The starting design was a 118-residue nanobody set against the tRNA threonylcarbamoyladenosine biosynthesis protein TsaE from Chrysiogenaceae. No binder described here was made or assayed; all structures and binding effects are computed.

Target sequence: MTTEIKVTTSSEDDTFSLGETIASRIPGPIIIGLKGQLGAGKTTLVKGIARGLGIDPDTVTSPTYSIAQHYEASPHSLCHCDLYRLHSEDDFYHSGIDEMLEDAIAVVEWPEMLPAAITTSSAYGEITLSAISEHERLVSLRLPFWAEGQELPAGE

Starting design: QVKLEESGGGLVQAGGSLRLSCAASGSLDSFTDMGWFRQAPGKEREFVADIFIRIPFTYYADSVKGRFTIYRDNYKNTVYLQMNSLKPEDTAVYYCNAALRGSRKNYWGQGTQVTVSS

This is the structural model for those sequences.
């Protein structure tokens, strides 16, 4: 059971910092569905996640045109995907995206196109960004590794 | 290298209060968040409370909401857990945890025992 956590951010910097904080707690491979309207701060959040994984956030761009972008990191790479252009579950499997998501930390926009086998998995989380005002966002977090019996990686 | 030192545990009667401290060896700004976990005998370690360092946000397990308060003192590089209205089921070893910025490394303190007698 995944508890919903709601965080209000008051600036792009806060949304970036939230992404960094989320990434610091990711224990291993996971698929995170990312929802929000255009301009809600999804790319800013992903840049924060990238920073928390040791990836230069300035290299992170929207994957809408490329469908998926891979960012090398250790021990697990970041995969940033946008499934908007897919029309069915068969499209997902035939696109090779399922293989790209294996053993990765994946952030997936338009997660409604993900197969139910993934979204019901214990390694699935979901983040929704909603604009409250010009600068404020409500960020809903449903992350299996946060706030619940979390087994954190040992210090290395 | 990060060191976390907990203190403030002890024996207290039900309904009483304790304040736990977690002193970090360096600035709290090096972390994304710090929090408290606890482990009772024969049980798995469970989350208690978390405080974000860079965003004004705190989060609590349902079992402690309204009774426990997490806060920090940046001058002392210390995070506190104020525990009020203590119950026997709060008896556990309490551990401080801090997540390092820019990596997925986190650090645990050695733990401090809290015992609540009826």
């Amino acid at each position: 059971m995944t508890t919903e956590i709601k965080v209000t951010t008051s600036s792009e910097d806060d949304t970036f910092s939230l992404g960094e904080t989320i990434a610091s707690r990711i224990p291993g491979p996971i698929i995170i569905g990312l929802k929000g309207q255009l301009g809600a701060g999804k790319t800013t959040l992903v840049k924060g996640i990238a920073r928390g994984l040791g990836i230069d956030p300035d290299t992170v761009t929207s994957p809408t045109y490329s469908i998926a972008q891979h960012y090398e990191a250790s021990p697990h790479s970041l995969c940033h995907c946008d499934l908007y252009r897919l029309h069915s579950e068969d499209d997902f499997y035939h696109s090779g995206i399922d293989e790209m998501l294996e053993d990765a930390i994946a952030v997936v926009e338009w997660p409604e196109m993900l197969p139910a086998a993934i979204t019901t998995s214990s390694a699935y989380g979901e983040i929704t960004l909603s604009a409250i005002s010009e600068h404020e966002r409500l960020v809903s977090l449903r992350l299996p590794f946060w706030a619940e019996g979390q087994e954190l990686p040992a210090g290395e | 290298q990060v060191k976390l030192e907990e203190s403030g545990g002890g024996l207290v009667q039900a309904g009483g209060s304790l304040r736990l401290s977690c002193a970090a060896s360096g600035s709290l700004d090096s972390f994304t968040d710090m929090g408290w976990f606890r482990q009772a005998p024969g049980k798995e370690r469970e989350f208690v409370a978390d405080i974000f360092i860079r965003i004004p946000f705190t989060y609590y397990a349902d079992s402690v909401k309204g009774r426990f308060t997490i806060y920090r003192d940046n001058y002392k590089n210390t995070v506190y857990l104020q525990m009020n209205s203590l119950k026997p089921e709060d008896t556990a070893v309490y551990y401080c945890n801090a997540a390092l910025r820019g990596s997925r490394k986190n650090y645990w303190g050695q733990g401090t025992q809290v015992t609540v007698s009826s």

Numbering is sequential along each chain rather than by an antibody scheme. The binder's CDR1 lay on the target helix carrying E20, T21, S24 and R25, with binder D33 salt-bridged to R25. CDR2 covered target I5, V7, L18 and W146, while CDR3 ran from the helix to target L53 and P75. Each step was made on the best design so far, termed the reference.

S103T+N106H had a positive predicted binding outlook and became the reference. T103, like the serine, only grazed target S24 and G52. N106 had hydrogen-bonded to the backbone of target P153, whereas H106 bonded to the target's S24 backbone and R25 and lay against that arginine. Binder D50 also gained a salt bridge to R25. The histidine seemed the likelier contributor, but neither mutation was tried alone.

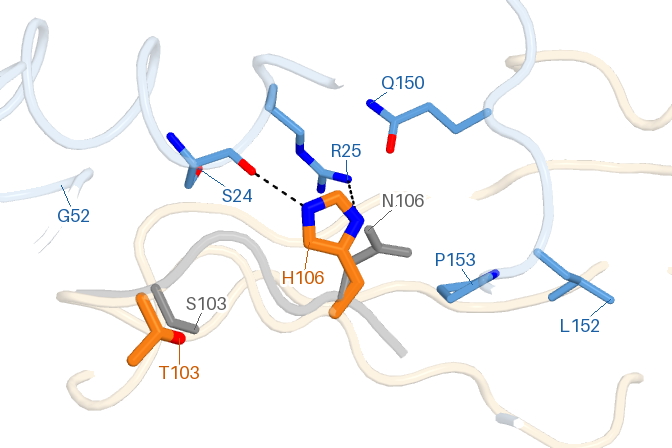
N106H+S103T near target S24, R25, G52 and P153, with old side chains gray, new ones orange and target residues blue. Here and below, any dashes link polar atoms that lie close in one sampled model; the text follows the consensus of the predictions, so the two can differ.

G102L was predicted to impair binding severely, and the complex could not be modelled reliably. The glycine had skimmed target E20, R51, G52 and G54. Leucine may have been too bulky there, or the loop may have needed glycine's backbone freedom.

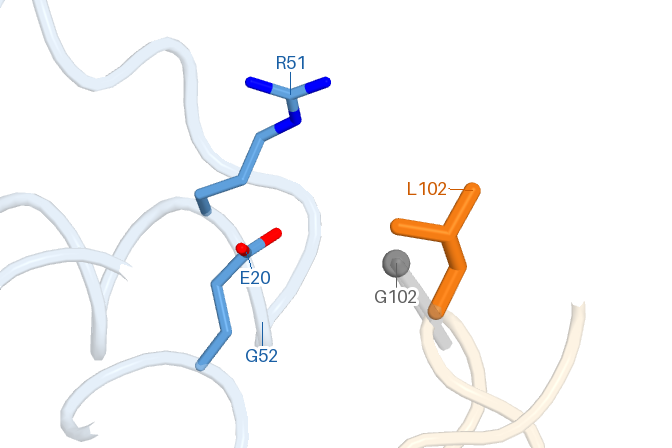
G102L with target E20, R51 and G52.

With R104Q+H106Q installed, the binder was predicted to be far inferior, and its placement was uncertain. R104 had bonded to the backbone of target I26 and P27, and H106 had engaged target S24 and R25. Both anchors changed at once, so the loss could not be assigned to either.

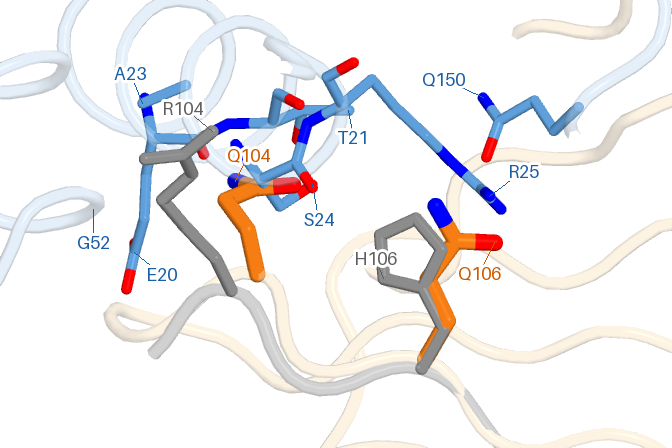
R104Q+H106Q laid onto the earlier pose, near target S24, R25 and G52.

For Y59N+T103L, the predicted outlook was strongly negative. The tyrosine had rested on target I5 and A147, but the small, polar asparagine only brushed I5. L103 made no lasting contact. Reduced nonpolar coverage was a plausible cause, though the leucine may also have disturbed CDR3.

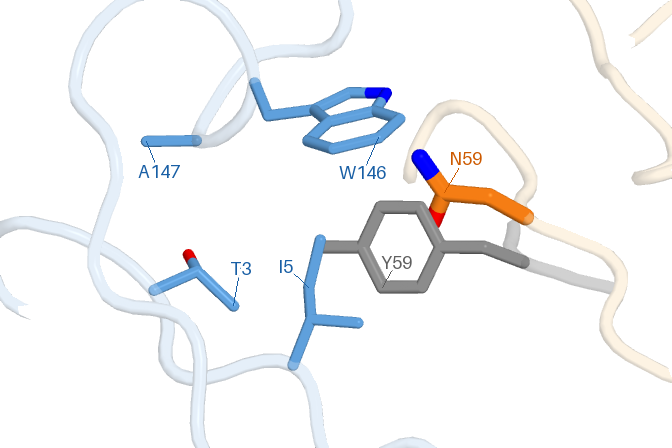
Y59N with target T3, I5, W146 and A147.

D33E was expected to weaken binding greatly. Glutamate kept the salt bridge to target R25 and added a hydrogen bond to target S24, but binder N97 and H106 both lost their hold on R25. The extra methylene apparently disrupted the arrangement around the arginine, so preserving charge was not enough.

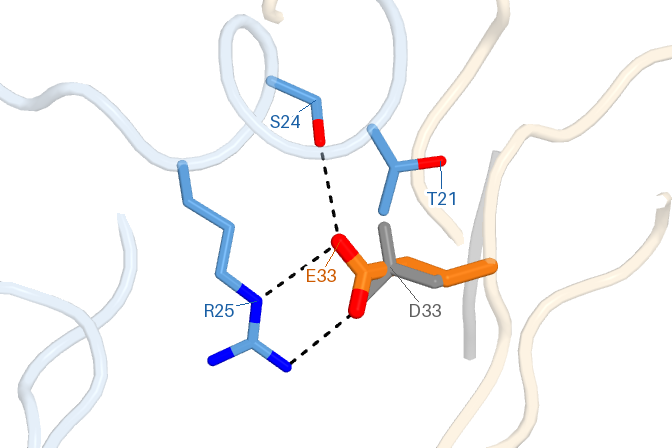
D33E with target T21, S24 and R25.

With A99P installed, the binder was predicted to be superior, and it became the reference. Alanine had scarcely reached target S24 and R25, whereas the proline ring sat against both, although binder H106 gave up its hydrogen bond to R25. Proline probably filled a small gap and may also have stiffened CDR3.

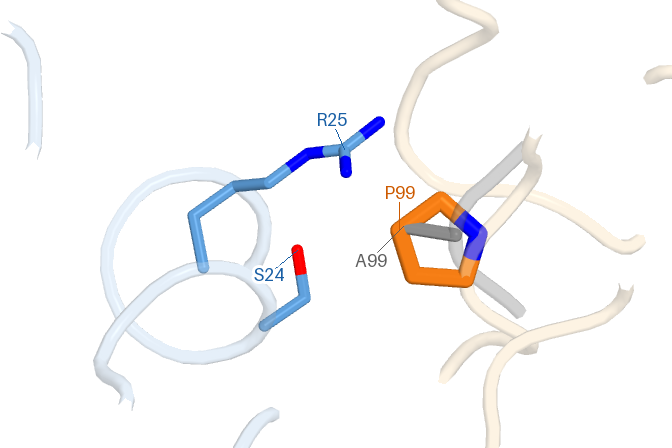
A99P with target S24 and R25.

The computed outlook for N97L+G102K was strongly negative, with no dependable binding mode. Leucine could not reproduce the hydrogen bond from N97 to target R25, and lysine put a long, positive side chain where glycine had approached target R51. Either could have been responsible.

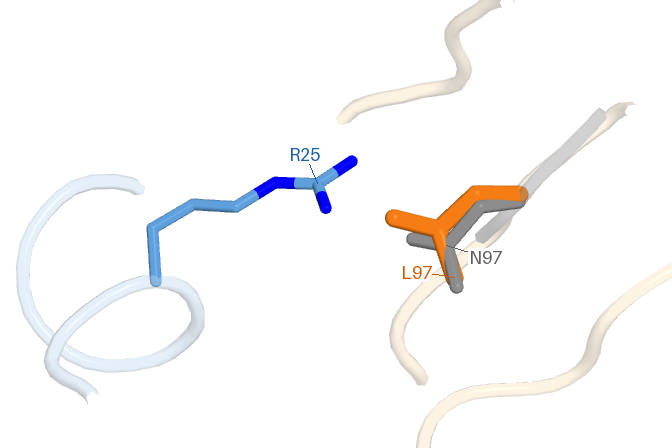
N97L laid onto the earlier pose, beside target R25.

P99T caused a large loss of predicted binding. Threonine kept only a glancing contact with target S24, and the hydrogen bonds from binder N97 to target R25 and from binder H106 to the S24 backbone disappeared. A branched, polar residue here seemed to unsettle its neighbours.

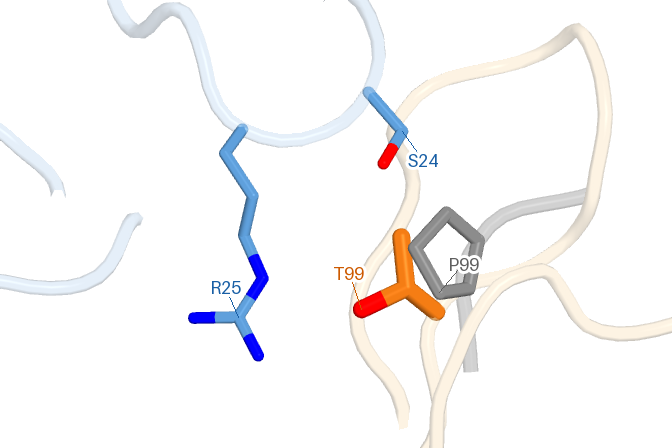
P99T with target S24 and R25.

With D33G+F52G installed, the binder was expected to be much poorer. The salt bridge from D33 to target R25 was lost, as was the aromatic contact of F52 with target T21 and W146. Binder F57 moved from target I5 and V7 to T21, and new contacts elsewhere evidently did not compensate.

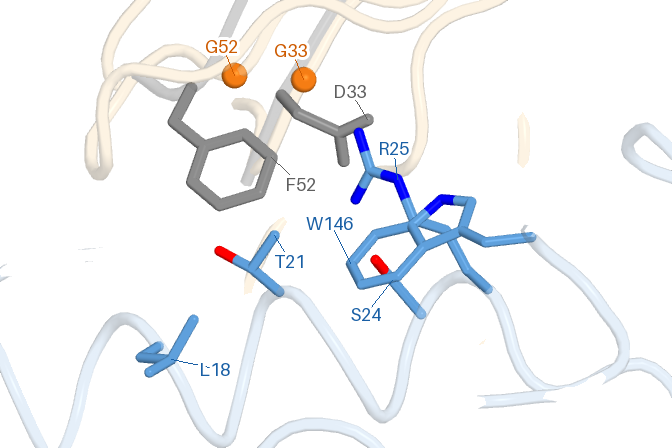
D33G+F52G with target T21, R25 and W146.

D33F+R104W had a strongly negative predicted outlook, and no trustworthy complex emerged. Large aromatics replaced both the acidic partner of target R25 and the arginine that had bonded to the backbone of target I26. Crowding or lost polar contacts at either site could have explained the result.

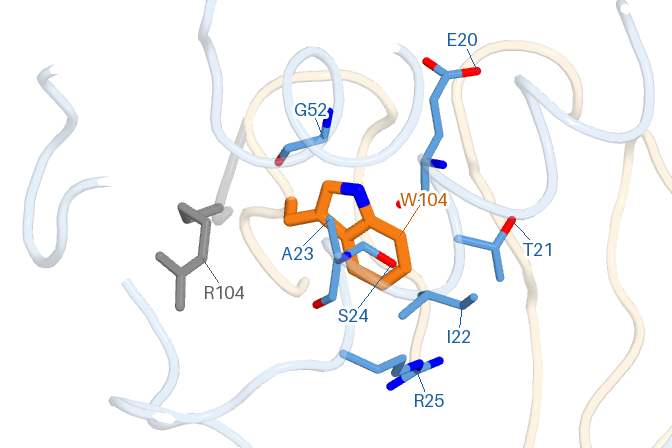
R104W laid onto the earlier pose, near target A23, S24, R25 and G52.

D33Y+P99Q was computed to impair binding markedly and again left the pose undetermined. Both original residues had faced target R25, and both replacements were larger. The pair removed a counter-charge and likely overfilled the space beside the helix.

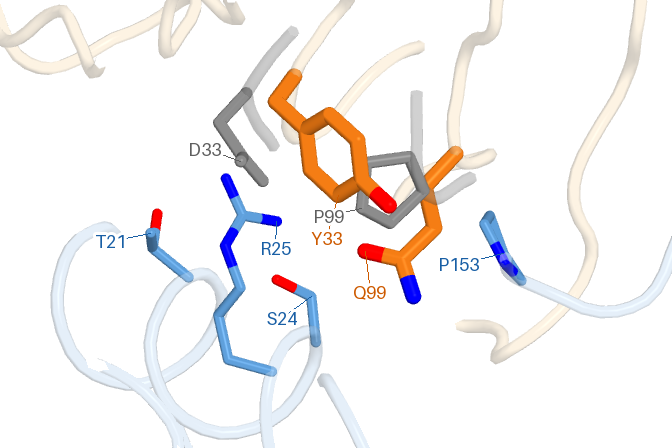
D33Y+P99Q with target T21, S24 and R25.

With P99D installed, the binder was predicted to be far weaker and could not be placed with confidence. Although target R25 was adjacent, an acid was no substitute for proline's close fit against S24 and R25. Binder D33 and D50 already paired with that arginine, so another carboxylate may have been repelled or poorly solvated.

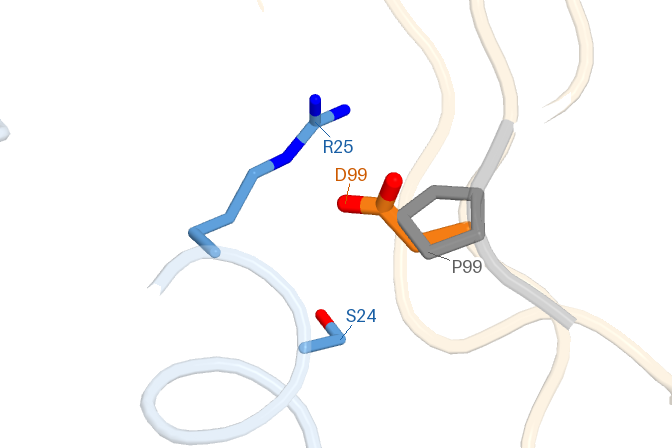
P99D laid onto the earlier pose, beside target S24 and R25.

The predicted outlook for R104L+H106N was negative. Leucine retained contact with target L53 and P75 but could not bond to the backbone of target I26. N106 lost the histidine's bond to the target S24 backbone and hardly reached R25. Nonpolar contact alone seemed insufficient to offset these losses.

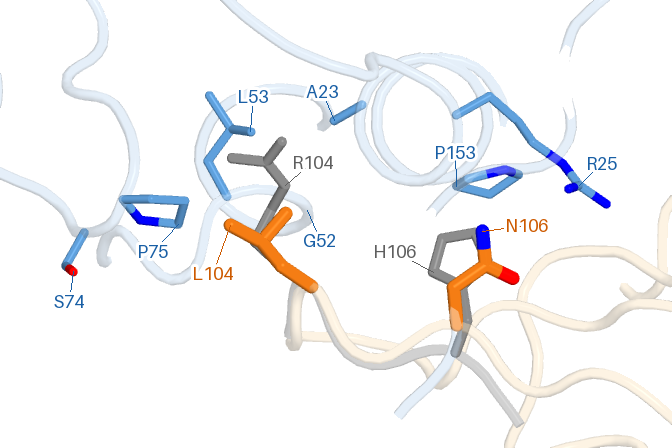
R104L+H106N with target R25, L53, P75 and P153.

Y59V+R104Q was predicted to improve binding, and it became the reference. The pose shifted. Q104 exchanged the arginine's bond to target I26 for hydrogen bonds to the backbone of target L53, S74 and H76, a setting suited to an amide that both donates and accepts. V59 lay against target W146 and G149, replacing the tyrosine's I5 contact and W146 backbone bond, while binder D33 gained a bond to target S24. The two mutations could not be credited separately, but the result suggested that H106Q, or the different background, underlay the earlier predicted loss with R104Q+H106Q.

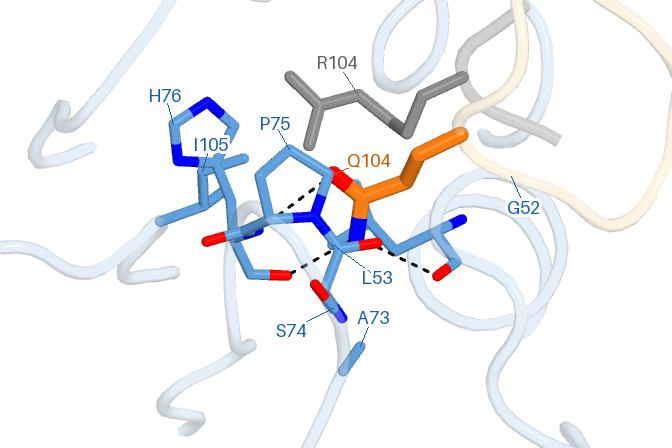
R104Q with target L53, S74, P75 and H76.

With Q104M installed, the binder was predicted to be inferior. Methionine, of similar length, still touched target L53 and P75 but made none of the backbone hydrogen bonds. This single mutation pointed to the amide as the valuable feature of Q104.

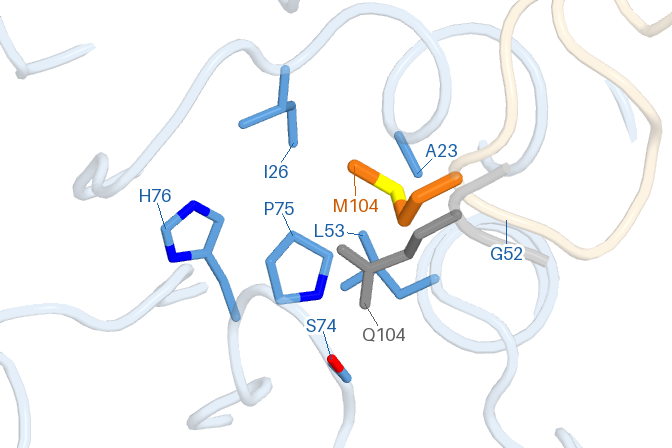
Q104M with target L53, S74, P75 and H76.

T58H+Q104I had a negative computed outlook. T58 had bonded to the backbone of target Q150 and touched L152, whereas histidine held no stable contact. The pose moved, and binder P56 lost its backbone pairing with L152. I104 retained only target L53. Hydrogen bonds were thus lost at both sites, and either loss may have mattered.

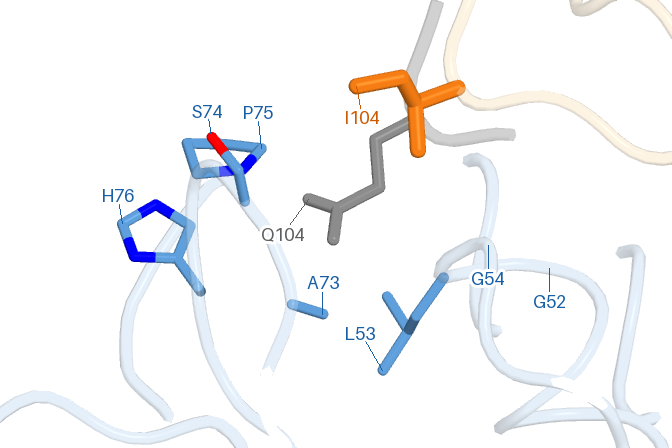
Q104I with target L53, S74, P75 and H76.

The best design overall carried Y59V+A99P+S103T+R104Q+N106H. It was predicted to bind far better than the starting design, with a confidently modelled interface.

Final design: QVKLEESGGGLVQAGGSLRLSCAASGSLDSFTDMGWFRQAPGKEREFVADIFIRIPFTVYADSVKGRFTIYRDNYKNTVYLQMNSLKPEDTAVYYCNAPLRGTQKHYWGQGTQVTVSS

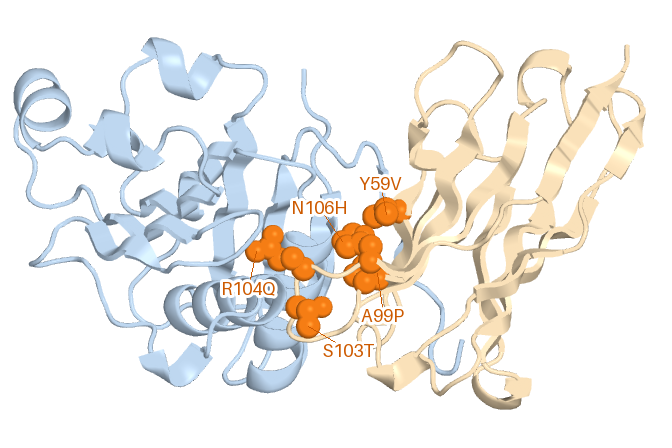
The final complex, with the target pale blue, the binder pale orange and side chains that differ from the start as orange spheres.

The predictions favored a binder organized around target R25 and S24. This meant aspartates at binder positions 33 and 50, a hydrogen-bonding asparagine at 97, a compact proline at 99 and a histidine at 106 reaching the S24 backbone. At 104 they favored, in the final pose, a glutamine bonding to the backbone of target L53, S74 and H76. In CDR2, the preferred design kept nonpolar F52, I55, F57 and V59 over the surface around target L18, I5, V7 and W146, with P56 and T58 paired to the backbone of target L152 and Q150. The predictions disfavored lengthening or removing the acid at binder 33, polar residues at 99, large side chains in place of G102 and hydrophobic replacements for the amide at 104, although several of these were tried only in pairs.